# Side-chain substitutions in a minibinder against a Cupriavidus DUF5655 domain-containing protein

Target sequence: MKLPKSFTRPHVPCDAAARATLHRDASRVLRRVAGDLSLRQRDFTIQARRQHRHKVEVFSLQTDSLCFEIAHAADRSTAKVSFRTCKGRDDLTGGRDNMVPLNAIGSQEGYADLLTTLRVVAGRRG

Starting binder sequence: NYYSESSKKKAEYLEEGLHIIETSKSKEEAQKKLEKIMKEIEKAGMKNFLYFFVFVVSNYLALKN

Folding the sequences together gives this model.
Amino acid sequence: MKLPKSFTRPHVPCDAAARATLHRDASRVLRRVAGDLSLRQRDFTIQARRQHRHKVEVFSLQTDSLCFEIAHAADRSTAKVSFRTCKGRDDLTGGRDNMVPLNAIGSQEGYADLLTTLRVVAGRRG
Amino acid sequence: NYYSESSKKKAEYLEEGLHIIETSKSKEEAQKKLEKIMKEIEKAGMKNFLYFFVFVVSNYLALKN
Repeated sequence: MKLPKSFTRPHVPCDAAARATLHRDASRVLRRVAGDLSLRQRDFTIQARRQHRHKVEVFSLQTDSLCFEIAHAADRSTAKVSFRTCKGRDDLTGGRDNMVPLNAIGSQEGYADLLTTLRVVAGRRG
Repeated sequence: NYYSESSKKKAEYLEEGLHIIETSKSKEEAQKKLEKIMKEIEKAGMKNFLYFFVFVVSNYLALKN
């Protein structure tokens, strides 16, 4: 199977101020997703964590049925966006991490496609 | 965000794909049926959505017994 690769990767600046801006933007994107999925504050958690081994910051939106993540490596100009199913306390994190093109969520059509996908994924158990 | 007719059709593709994974007798049978749906999505010009479709069905297919 062949995936389209017609998007331009975002350039992530290397200095500390630019990294702080990316951190704020990732959190804002996740809050927008939560709102657009009609999640109440009690229905989701937004977290930032640092993977010390790889110098990667991961920003996650987690519900009982869904984990949506934005991961950024400090020495890269790119970010990874991924999602996987969860089942409450029975997290399915053993699934494969798949890269979602960042441009796919940066356009109006791509963002709508993301929401459609997340809504179906979140609804599988319910 | 709006639920357009296009978004409804895309949700239907995803639900069909997941149903195929649940009901097929093997991963190989499911994959052949999924590839047919992927061609339909591609012919419909839904290139961004095709990426999401492949991501979702690949994850669920990997979990199939």

All structures and binding effects described here were computed and would need confirmation by experiment.

## The hydrophobic surface around target F83

According to the model, S7K+V56E likely diminished binding greatly, and the starting design remained the parent. V56, in binder helix 3, had rested against target F83 and V121, while S7 in helix 1 only grazed target T116. No reliable complex emerged, plausibly because a carboxylate is costly to bury among hydrophobic residues, although S7K may have contributed.

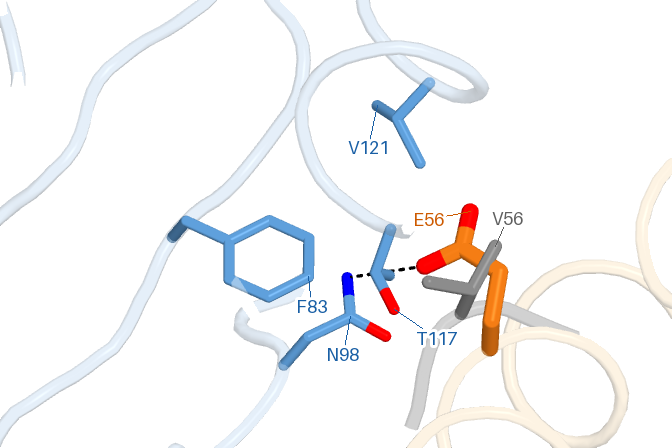
V56E near target F83 and V121, with the old side chain gray, the new one orange and target residues blue. Dashes in these pictures mark polar contacts in a single prediction; the discussion ignores those that don't recur across predictions.

With L18A+N59S, the binder was predicted to track the parent closely, and the pair was dropped. A18 in helix 1 still touched target R124. In helix 3, S59 exchanged a hydrogen bond to target N98 for contact with F83, suggesting that this bond was replaceable.

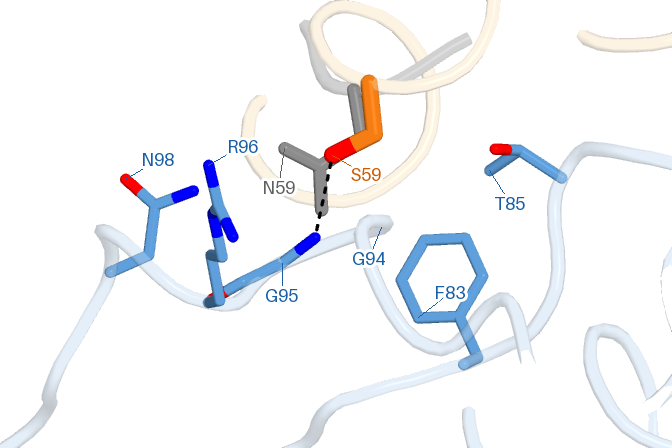
N59S beside target F83, T85 and N98.

## Helix 1 and the target's arginines

L18I+H19D enhanced predicted affinity, and this variant became the parent. I18 retained contact with target R124, and D19 formed a salt bridge to it, whereas histidine had lacked a steady partner. The added charge pair is a plausible explanation, but the binder also shifted position and neither substitution was tested alone.

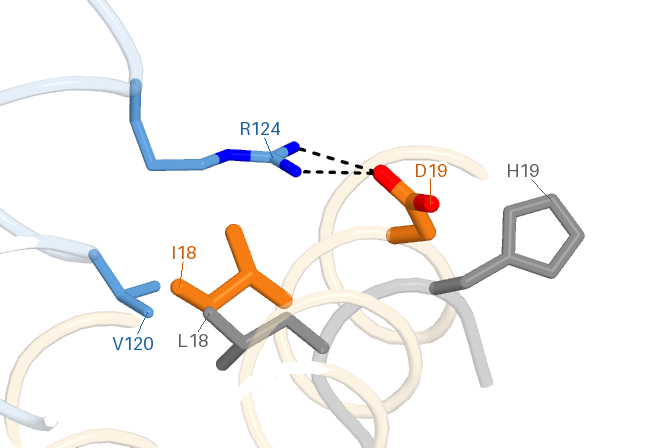
L18I+H19D with target V120 and R124.

Adding E15Q was expected to make binding little different, so the parent was retained. Glutamine preserved contact with target V120 but lost the salt bridge to R124, perhaps tolerably because binder D19 and E22 also paired with that arginine.

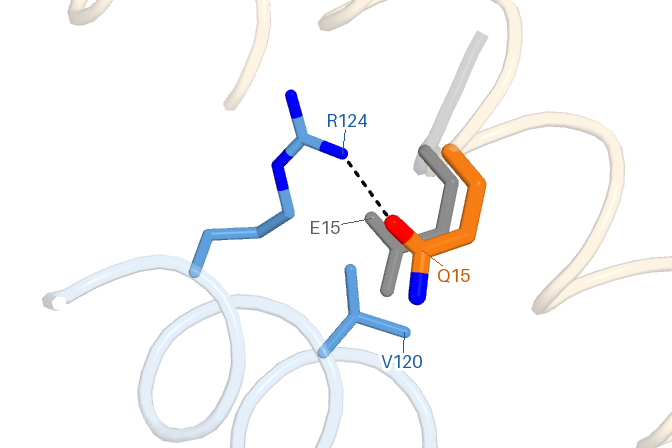
E15Q beside target V120 and R124.

For the Y2R variant, modelled binding probably persisted unchanged, and the substitution was not kept. Y2, near the start of helix 1, had lain against target R119, whereas arginine found no lasting partner.

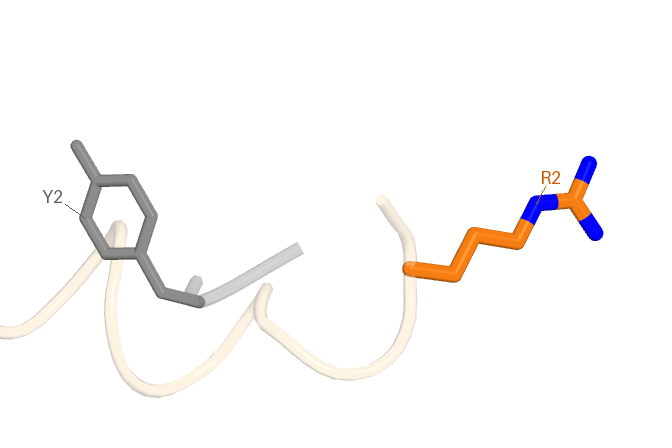
Y2R, with the old binder laid onto the new pose and no target residue close enough to draw.

The computed effect of Y2F, judged against the parent, was neutral, and it too was set aside. Phenylalanine also lost the contact with target R119, so both variants suggested that position 2 contributed little.

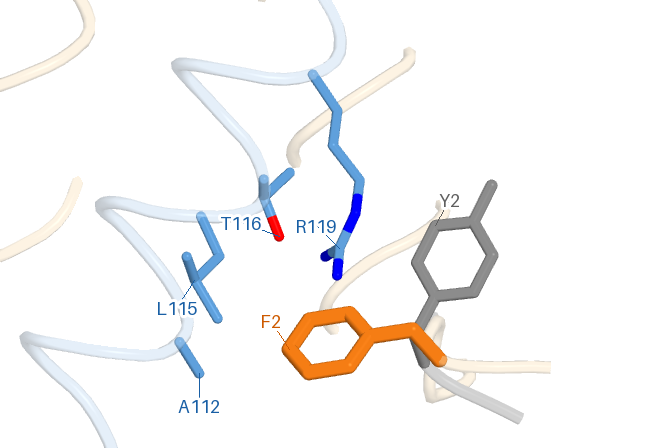
Y2F near target L115, T116 and R119.

## Helix 3 and the surroundings of target D113

The model indicated that N48M+F49D likely diminished binding greatly, and the pair was rejected. In helix 3, M48 reached target A104, but D49 replaced a ring lying against target D113 with a like charge. Repulsion between the carboxylates may have outweighed any gain.

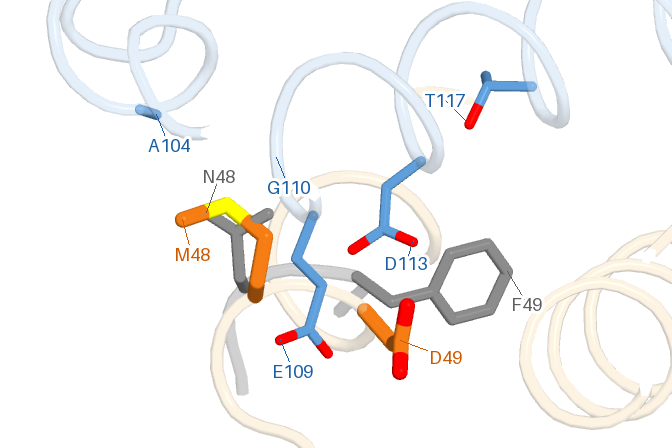
N48M+F49D with target A104, E109 and D113.

With E22L+F49D+F55L, the binder was expected to underperform the parent, which was retained. L22 gave up helix 1 salt bridges to target R124 and R125, D49 again approached target D113, and L55 maintained contact with target N98. Either electrostatic change could have hurt, though the contacts did not clearly explain why the decline was smaller than in the preceding variant.

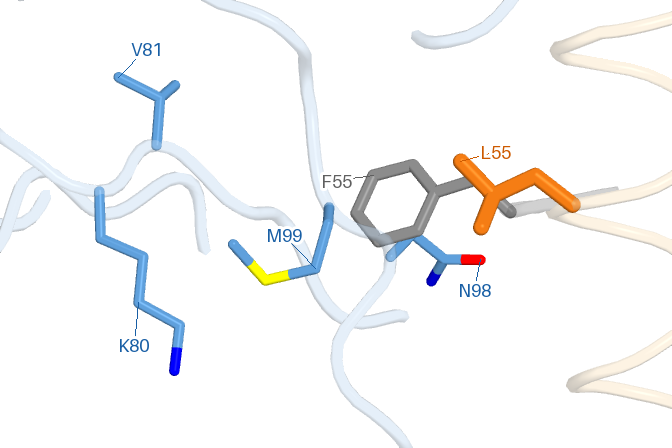
F55L near target V81, N98 and M99.

The L63F substitution was neutral with respect to predicted affinity and was not adopted. Near the end of helix 3, the larger ring kept contact with target L92 and also reached R89, without evident benefit.

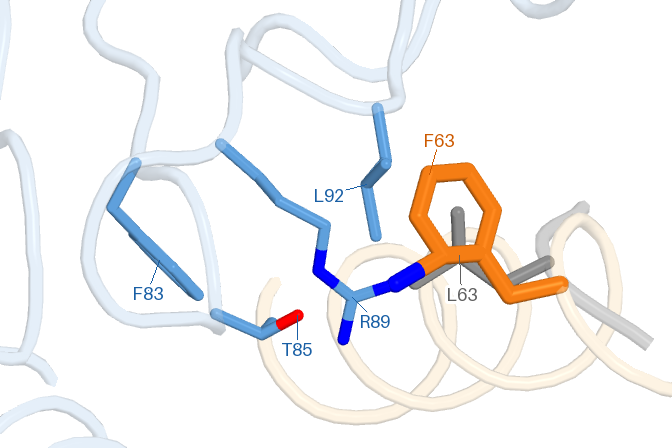
L63F beside target R89 and L92.

Adding K10H+L14Q was predicted to make binding much weaker, and both helix 1 substitutions were discarded. K10 had formed salt bridges with target E109 and D113, whereas histidine, usually uncharged, offered only a hydrogen bond to D113. The polar Q14 still met target V120 but lost T117. Reduced charge pairing and poorer packing could both have contributed.

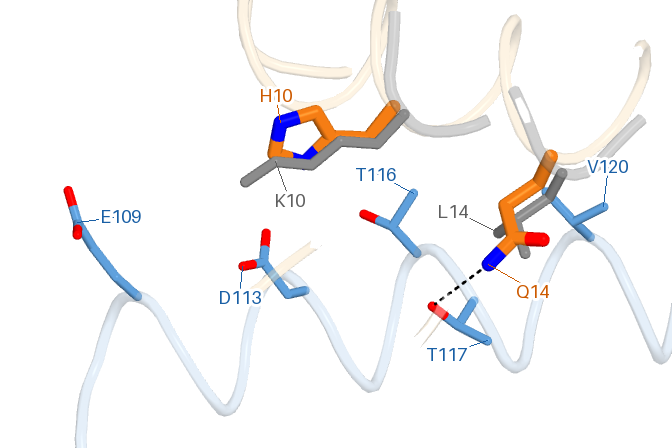
K10H+L14Q with target E109, D113, T117 and V120.

## Target T85 and the helix bearing R124

For the N48G+N59H variant, modelled binding probably improved, making it the new parent. N59 had touched target T93, whereas H59 lay against target F83, R84, T85 and G94 and hydrogen-bonded to T85. An imidazole, being both flat and polar, may suit this mixed surface. Binder position 48 remained marginal to the interface, although an effect of glycine could not be excluded.

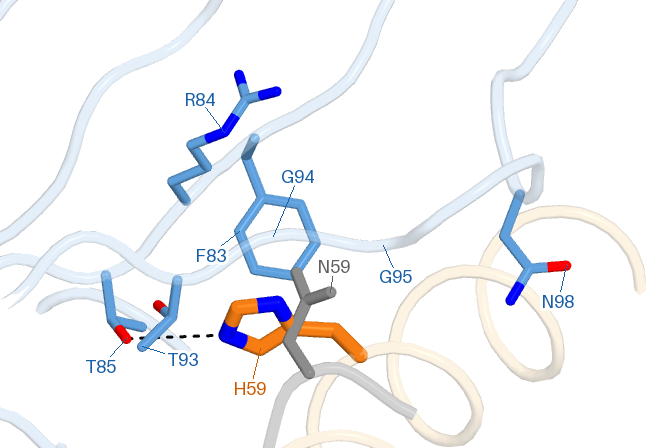
N59H among target F83, R84, T85 and G94.

The computed effect of I18R+Y60H on binding was a large reduction, so the parent stood. Binder R18 placed a positive charge beside target R124, whose salt bridges to binder E15 and D19 disappeared. Since uncharged leucine, alanine and isoleucine had all been accommodated at position 18, repulsion seemed a likely cause. H60 in helix 3 also contacted R124 and may have played a part.

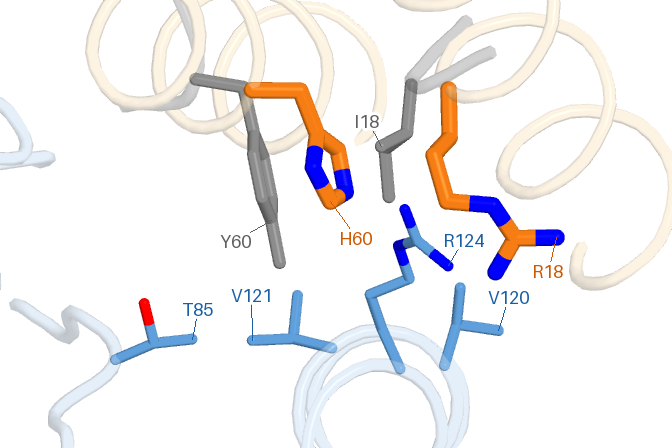
I18R+Y60H with target T85, V121 and R124.

By the model's estimate, K10T+A11V+H59L likely diminished binding greatly, and none was kept. The variant could not be reliably placed on the target. Threonine lacked the charge that had paired with target E109 and D113, and leucine's side chain could not hydrogen-bond to target T85. A11V added bulk where helix 1 had brushed target T116 and V120. These effects could not be separated.

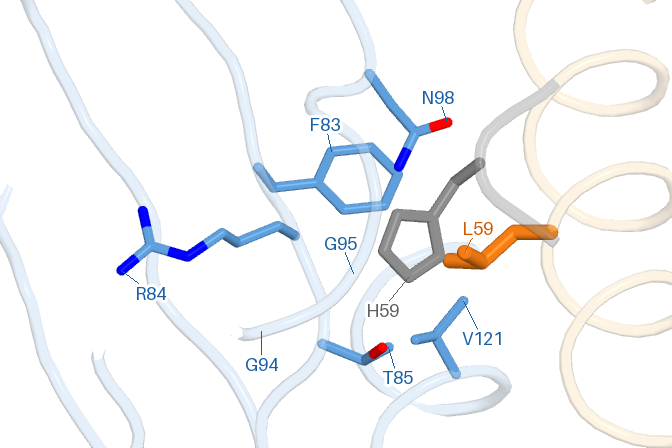
H59L near target F83, T85 and G94.

## Helix 3 against target V100 and F83

With Y51P, the binder was predicted to outbind the parent, and it took the parent's place. Tyrosine had only skimmed target V100 and P101, and proline only skimmed V100, so contacts did not explain the gain. Proline may instead have constrained the backbone early in helix 3.

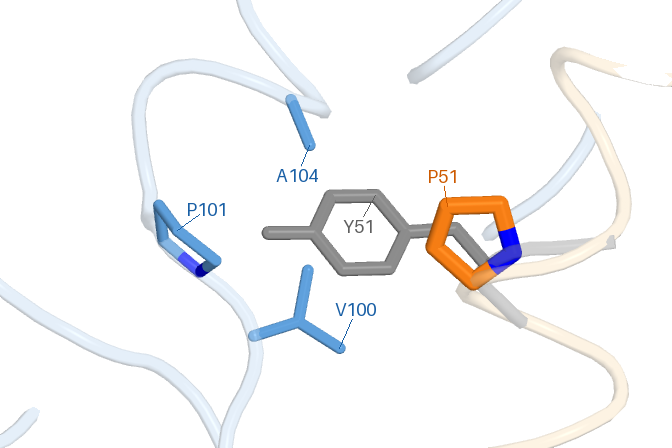
Y51P beside target V100, P101 and A104.

E12A+M38R+F55M enhanced predicted affinity and was carried forward. Neither position 12 in helix 1 nor position 38 in helix 2 steadily touched the target, before or after. M55 kept target F83 and V100 but relinquished V81, S82 and N98, while binder P51 and F52 settled against V100. Flexible methionine may have let its neighbours fit more closely, although its contribution was not isolated.

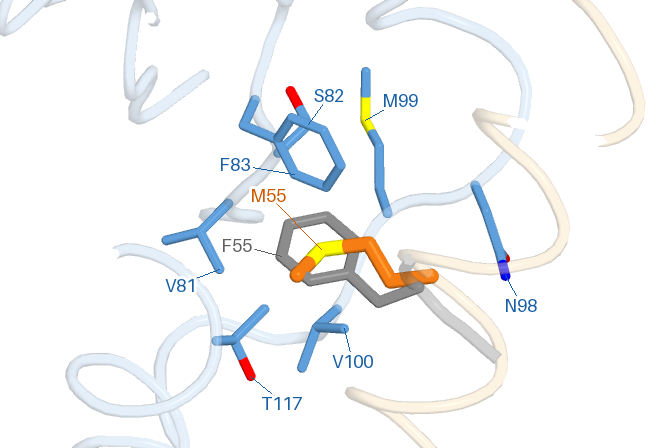
F55M among target F83, N98 and V100.

Adding M55F+H59V was expected to make binding much weaker, and the pair was rejected. F55 regained target S82 and N98, but binder P51 and F52 lost their packing against target V100. V59 still touched target F83 but lost both contact and hydrogen bond with T85. Because earlier parents had accommodated F55, the loss of histidine probably contributed.

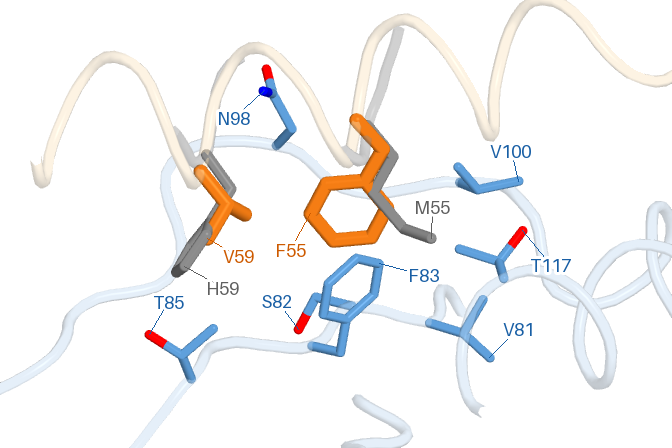
M55F+H59V with target F83, T85, N98 and V100.

## The interface as a whole

The best design carried E12A+L18I+H19D+M38R+N48G+Y51P+F55M+N59H. It was predicted to bind far better than the starting design, with a confidently modelled interface.

Final binder sequence: NYYSESSKKKAAYLEEGIDIIETSKSKEEAQKKLEKIRKEIEKAGMKGFLPFFVMVVSHYLALKN

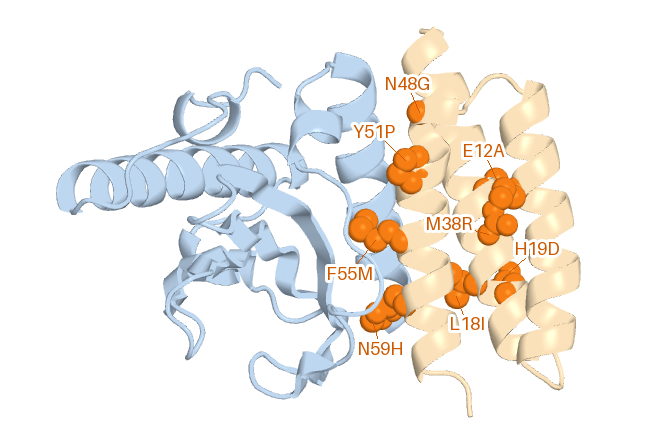
The final complex, with the target pale blue, the binder pale orange and side chains that differ from the start as orange spheres.

Along binder helix 1, the predictions favored complementary charges around a hydrophobic centre: lysine at 10 for target E109 and D113, leucine at 14 against target T116, T117 and V120, and a nonpolar residue at 18 beside target R124. Acidic residues at binder positions 15, 19 and 22 surrounded that arginine, although the charge at 15 appeared dispensable.

Along helix 3, they favored hydrophobic side chains, with binder F49 against target D113, binder F52 against target V100, I105 and L114, and binder M55 and V56 against target F83. They also favored proline at 51 and a hydrogen-bonding residue at 59, best seen with histidine facing target T85, while binder S58 bonded to target N98.

The predictions disfavored variants with acids at binder positions 49 or 56, arginine at 18, aliphatic residues at 59, or no lysine at 10. Each of these cautions rested on combined substitutions and therefore remained an inference.